The target is a JAB domain-containing protein from Archaea.

Target sequence: MNKHLKFFQEIQDLDVESEEVKREIIEMVTNEYWYLIYTASRLLSREISVLIDCNDEIWVDWGTVSQVKLSPPVGAKLPFKLWVHTHPYNNAYWSFTDRQSLEIAKTILEKALVLGEDGILFAQIQSTFSKVNGEIVRNLSWTEEDVTSWFEHHFKDFERSAN

Starting minibinder: MKLRLIRRKDPDEARRKARRVLDRLIERGDVSAVASDPDGTMFIIHTKNEVVIVFAGDDDDDSWITRR

Computed backbone of the complex, before any changes:
């Protein structure tokens, strides 16, 4: 963890397009250090967007302070296993832009995360089946789930040690 | 976004300090997110205008560090 501290000390002076920043974000994604990615997003005042493709290649992109779209990079191998993006100044929720991205991505994306002030919001593509005119029709939809709070995920260790 | 660093010499002291910082910020209604790393050695507190990191370090410098 001390290496992440050095990164946070320097991050506001770094070019977000640099290999150094991308490598650090990729390492955090690989270890599923979502709170550290959220922290980086806050320090940079930028939305971070990450895609993991079907070959486990990790692609990092940047938004504005309040917006990033799902934009498949050239060379990525479909389908995407995961799309992660951050809301550095808002709760974890599916914005209008996020809902548009998810709708377009129904056939090319398996899972999505939003990292926000209140925690982590997860969605997973799911199939349902209905019968239309004697034929079975597959319908795709995203799960509707509650935010998992940062406190629920990490605060238990914080509180337990402090007591 | 401002970064504030608070060093303590061991993880238990860092945790106690982070708890005190957290309690003061909650009392003022100025906390948006809180978590620690999985090892409990770095505690990151988000407020409206500031990220506060309380950590256990090898350096014995207790001064507040604000750098850009």
């Amino acid at each position: 963890m001390n290496k992440h501290l050095k990164f946070f000390q320097e991050i506001q002076d770094l070019d977000v397009e640099s290999e150094e920043v991308k490598r650090e974000i990729i390492e955090m994604v690989t270890n599923e250090y979502w709170y550290l990615i959220y922290t980086a997003s806050r320090l940079l005042s930028r939305e971070i967007s990450v895609l993991i493709d079907c070959n486990d290649e990790i692609w990092v992109d940047w938004g504005t302070v309040s917006q990033v779209k799902l934009s498949p990079p050239v060379g990525a191998k479909l389908p995407f296993k995961l799309w992660v993006h951050t809301h550095p100044y808002n709760n974890a929720y599916w914005s209008f832009t996020d809902r548009q991205s998810l709708e377009i991505a129904k056939t090319i994306l398996e899972k999505a995360l939003v990292l926000g002030e209140d925690g982590i919001l997860f969605a997973q593509i799911q199939s349902t089946f209905s019968k239309v005119n004697g034929e079975i029709v597959r319908n795709l939809s995203w799960t509707e789930e509650d935010v998992t709070s940062w406190f629920e995920h990490h605060f238990k260790d914080f509180e337990r040690s402090a007591n | 976004m401002k970064l504030r660093l608070i060093r303590r010499k061991d993880p238990d002291e860092a945790r106690r300090k982070a708890r005190r910082v957290l309690d003061r910020l909650i009392e003022r209604g100025d906390v948006s997110a809180v978590a620690s790393d999985p090892d409990g050695t770095m505690f990151i507190i988000h407020t409206k205008n500031e990220v506060v990191i309380v950590f256990a370090g090898d350096d014995d410098d207790d001064s507040w560090i604000t750098r850009r």

All structures and binding outcomes here came from computational prediction, and none was measured in an experiment.

## Candidate 1: positions 1 and 36

Mutating the binder's M to F at position 1 and S to Y at position 36 lowered predicted affinity. Binder M1 had lain against target R42, L43 and Y89, with a backbone hydrogen bond to Q12; F1 kept only L43. Y36 gained a backbone hydrogen bond to target H154, but binder A35 lost its own to target Y35. Neither mutation could be blamed individually.

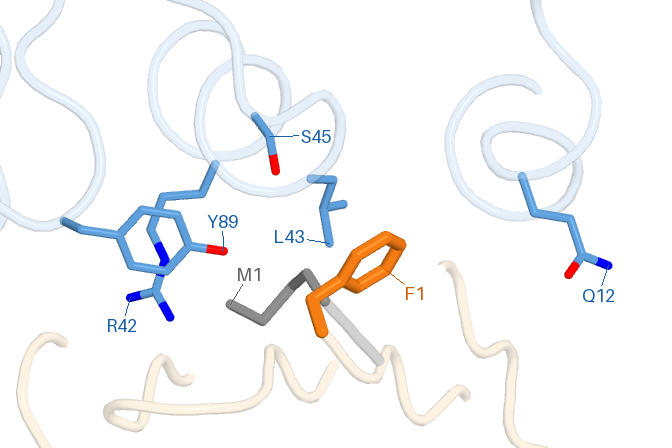
M to F at binder position 1 near target Q12, R42, L43 and Y89, with the old side chain gray, the new one orange and target residues blue. The close-ups each come from a single predicted structure, whose polar contacts are dashed; a bond that most other predictions lack is treated as absent in the text.

## Candidate 2: positions 35 and 48

With A to R at position 35 and K to E at position 48, the binder underperformed severely in silico and had no reliable placement. Binder A35 had sat against target Y35 and H154, while K48 only grazed target R42. Arginine may have been too large for the alanine's space, although it was not tested alone.

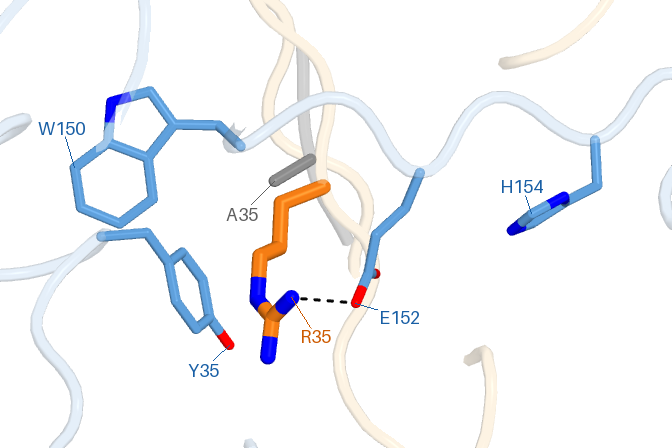
A to R at binder position 35, beside target Y35 and H154.

## Candidate 3: position 44

I to S at position 44 was predicted to be highly damaging. Binder I44, in the third strand, had rested against target Y35 and T39 and hydrogen-bonded to Y35 through its backbone. With serine, the model could not place the binder confidently, suggesting that this site needed a substantial nonpolar side chain.

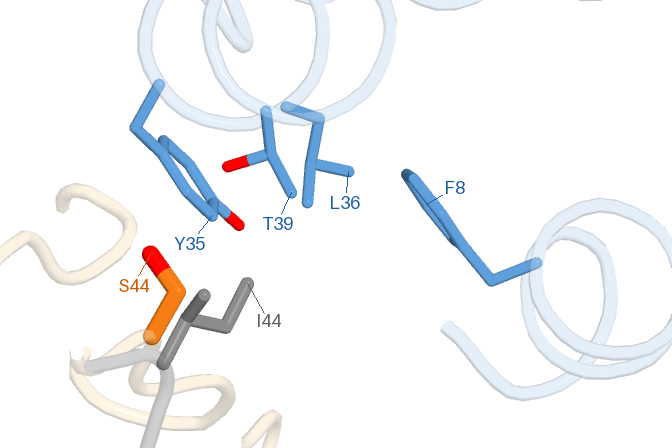
I to S at binder position 44, beside target Y35 and T39.

## Candidate 4: position 34

V to S at position 34 came out ahead in the prediction and became the running best. Binder V34, in the second strand, had contacted target F151, F155 and F158 and made a backbone hydrogen bond to Y35. Serine only brushed this aromatic patch, but the binder shifted: its D37 hydrogen-bonded to target N2, and its I65 and R67 reached target Q9 and Q12. The benefit may have come from this repositioning, since the local contacts did not explain it.

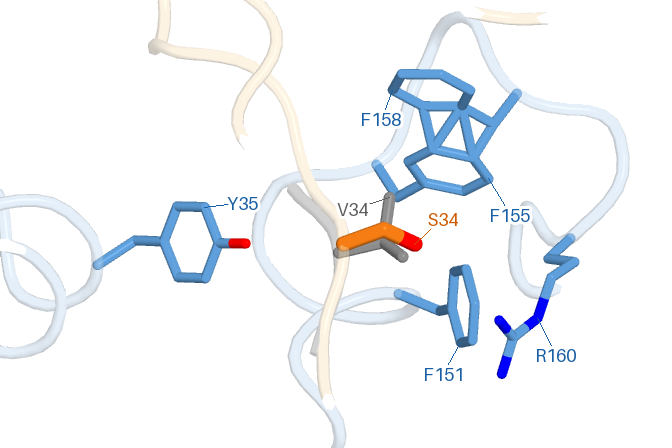
V to S at binder position 34, among target Y35, F151, F155 and F158.

## Candidate 5: positions 34 and 67

S to A at position 34 and R to V at position 67 left predicted affinity essentially unchanged. Binder A34 settled against target F151 and F155, while V67 gave up the arginine's contacts with target Q12 and L44. Gains and losses may have cancelled, and the serine version stayed.

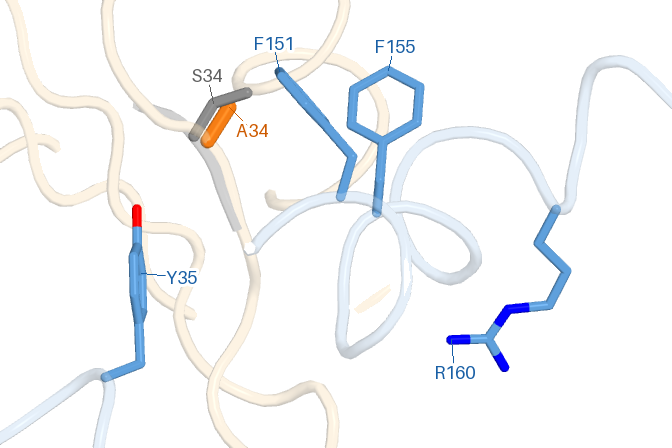
S to A at binder position 34, near target F151 and F155.

## Candidate 6: positions 34 and 53

S to R at position 34, with I to V at position 53, was predicted to be tolerated, without advantage. Binder R34 only skimmed target Y35 and F151, and the shorter V53 lost most of the isoleucine's contact with target L5 and F8. Position 34 therefore appeared not to require a small residue.

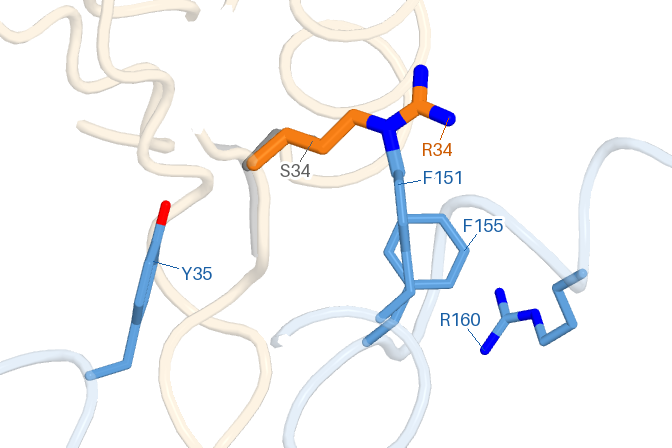
S to R at binder position 34, near target Y35 and F151.

## Candidate 7: positions 26 and 40

Predicted affinity fell sharply with I to A at position 26 and G to I at position 40. Neither original residue had a persistent target contact. Binder I40 now grazed target N2 and H4, and binder M1 lost its hydrogen bond to target Q12. These small changes hardly explained the drop; replacing a loop glycine or trimming a helix residue may have disturbed the binder's fold.

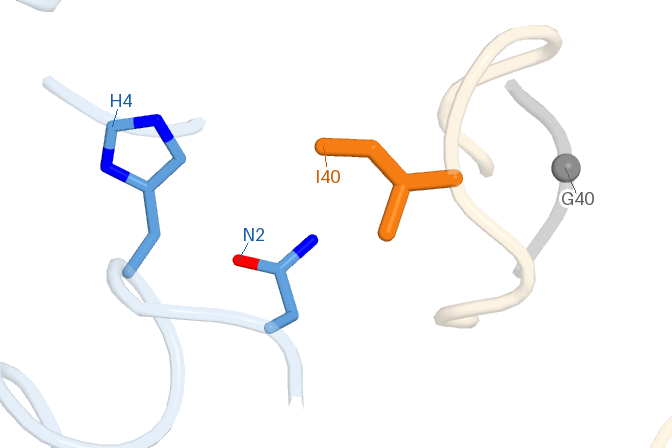
G to I at binder position 40 near target N2 and H4, with the old binder overlaid on the new pose.

## Candidate 8: positions 44 and 66

I to V at position 44 and T to D at position 66 came out far behind in the prediction, leaving no dependable binding mode. Binder T66 had only lightly touched target Q12, whereas I44 lay against target Y35 and T39. Valine may have underfilled that site, as serine seemingly had, but the added negative charge could also have contributed.

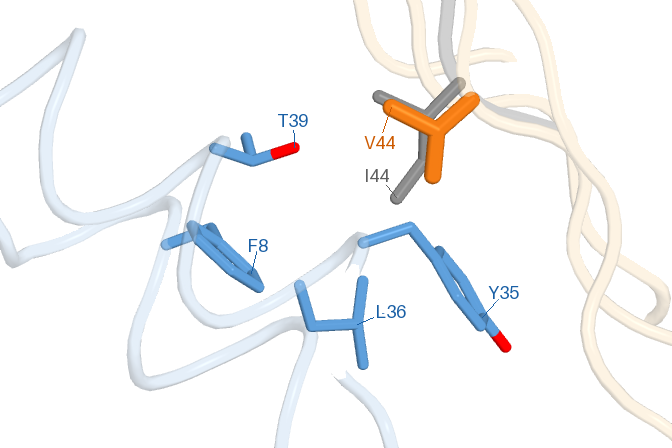
I to V at binder position 44, beside target Y35 and T39.

## Candidate 9: position 51

V to F at position 51 was expected to hurt badly. Binder V51, in the fourth strand, had nestled against target L43, and with phenylalanine no convincing complex emerged. The ring was probably too bulky for that space.

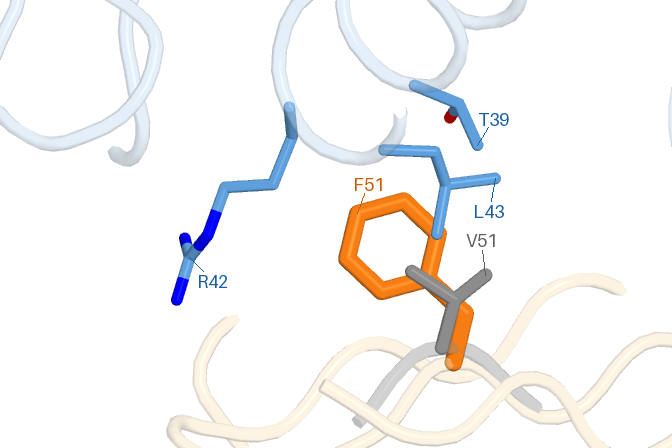
V to F at binder position 51, near target T39, R42 and L43.

## Candidate 10: position 33

The binder with A to Q at position 33 underperformed in silico. Alanine had made glancing contact with target Y35, Y38, E117 and W150; glutamine hydrogen-bonded to Y35 and the backbone of E117. However, the binder moved, losing the hydrogen bonds from its A35 to target Y35 and its D37 to target N2. Accommodating the longer side chain apparently cost more than it returned.

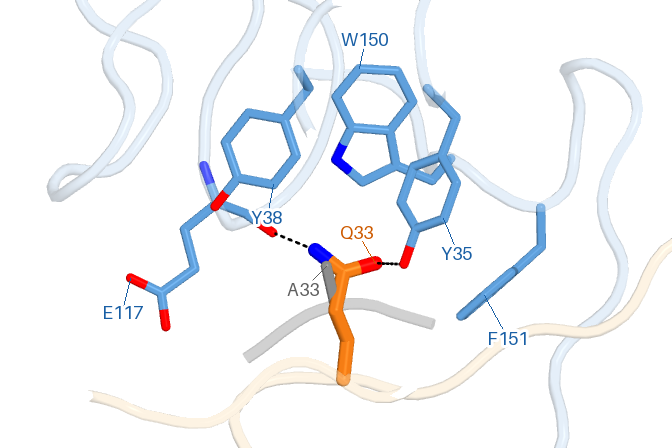
A to Q at binder position 33, near target Y35 and E117.

## Candidate 11: position 46

H to Q at position 46 caused a steep fall in predicted affinity, and the binder's placement became uncertain. Binder H46 had fitted among target Y35, Y38, T39 and R42, hydrogen-bonding to the last two. Glutamine can also form hydrogen bonds, so the ring's shape and bonding geometry probably mattered.

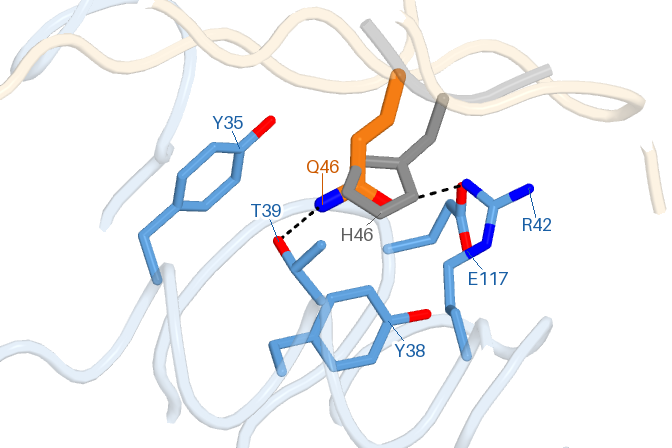
H to Q at binder position 46, among target Y35, Y38, T39 and R42.

## Candidate 12: position 67

R to I at position 67 finished level with the running best in the prediction. The isoleucine kept contact with target Q12 and reached L43, but lacked the arginine's hydrogen bond to the backbone of target L44. As in candidate 5, this loop position seemed not to need a charge.

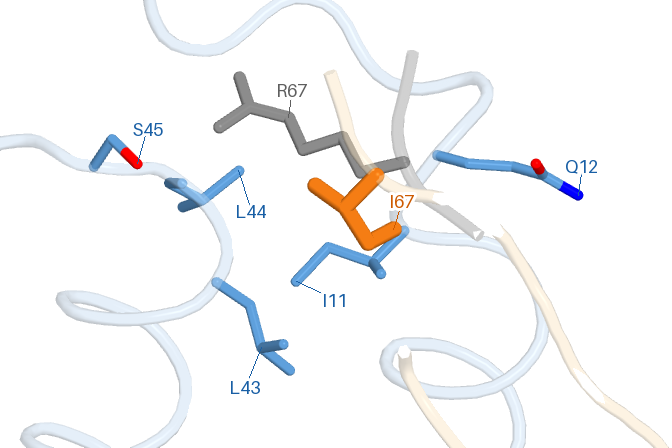
R to I at binder position 67, near target Q12, L43 and L44.

## Candidate 13: positions 5 and 44

L to V at position 5 and I to M at position 44 were together predicted to be damaging. Binder position 5 exchanged target Q9 for target L5. Binder M44 kept the backbone hydrogen bond to target Y35 but traded T39 for L36. The binder shifted, and its I65 and R67 lost target Q9 and Q12. Either mutation could have been responsible.

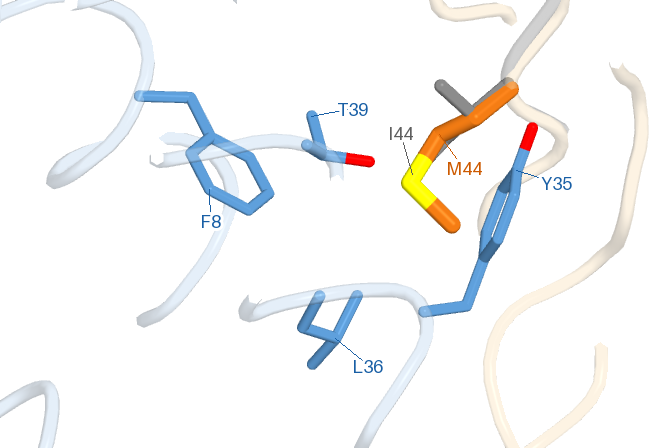
I to M at binder position 44, near target Y35, L36 and T39.

## Candidate 14: positions 19 and 43

Predicted affinity held steady with R to F at position 19 and F to W at position 43. Binder F19 lay against target F158 and R160, where arginine had made only faint contact, and W43 preserved the contact with F158. Binder A18 lost that same target residue, so the extra aromatic surface may merely have redistributed the packing.

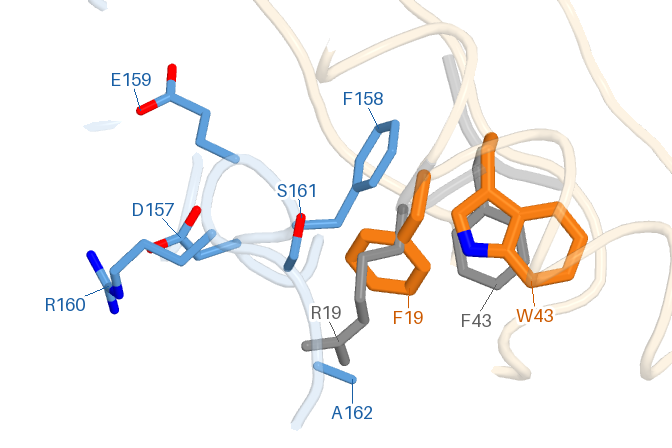
R to F at binder position 19 and F to W at position 43, near target F158 and R160.

## Candidate 15: positions 26 and 50

I to R at position 26, with E to A at position 50, strongly outperformed the running best in silico and replaced it. Position 26, in the binder's helix, had lacked a stable target contact; arginine formed a salt bridge with target E159, perhaps offsetting binder D23, now also near that acid. Position 50 grazed target R42 both before and after. The salt bridge was a plausible explanation, but neither mutation was tested separately.

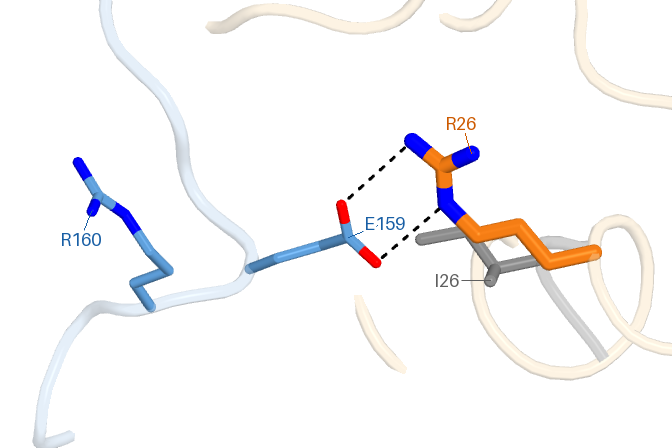
I to R at binder position 26, near target E159 and R160.

## Candidate 16: position 20

R to E at position 20 made no appreciable difference to predicted affinity and was not kept. Neither side chain at this helix position engaged the target consistently, which probably explained why reversing the charge was tolerated.

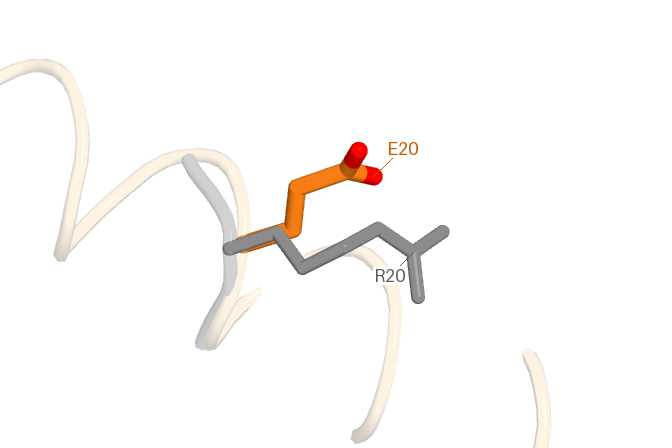
R to E at binder position 20, with no target residue close enough to draw.

## What the predictions favored

The best design came from candidate 15 and carried V to S at position 34, I to R at position 26 and E to A at position 50. It came out far ahead of the start in the prediction, with a confidently modelled interface.

Final sequence: MKLRLIRRKDPDEARRKARRVLDRLRERGDVSASASDPDGTMFIIHTKNAVVIVFAGDDDDDSWITRR

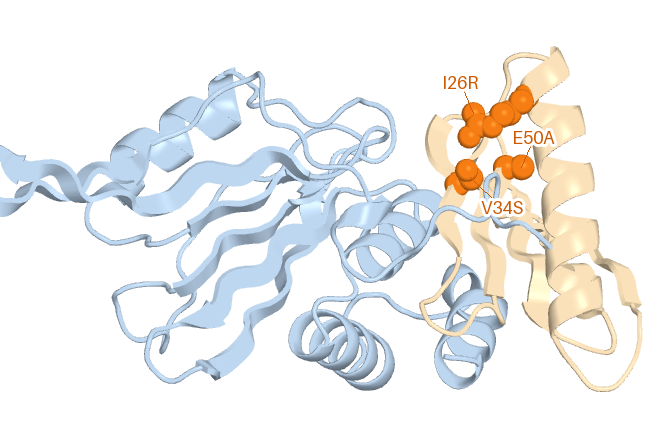
The final complex, with the target pale blue, the binder pale orange and side chains differing from the start as orange spheres.

The predictions favored a close fit between the binder's strands and the target helix bearing Y35, T39, R42 and L43. The clearest preferences were nonpolar isoleucine at binder position 44, histidine's hydrogen-bonding ring at 46, and compact residues at 51 and 33. Alanine at 35 and methionine at 1 also looked worth keeping, though both were changed only in pairs.

Against the target's aromatic patch, serine outperformed valine at binder position 34, and alanine and arginine were tolerated in combinations. Binder A18, R19, L22 and F43 gathered around target F158, and a positive side chain at 26 appeared to suit target E159. Binder positions 20 and 67 were permissive.

The predictions argued against shrinking binder position 44, replacing H46, enlarging position 51, pairing alanine at 26 with isoleucine at 40, or adding local hydrogen bonds at the expense of the binder's overall fit.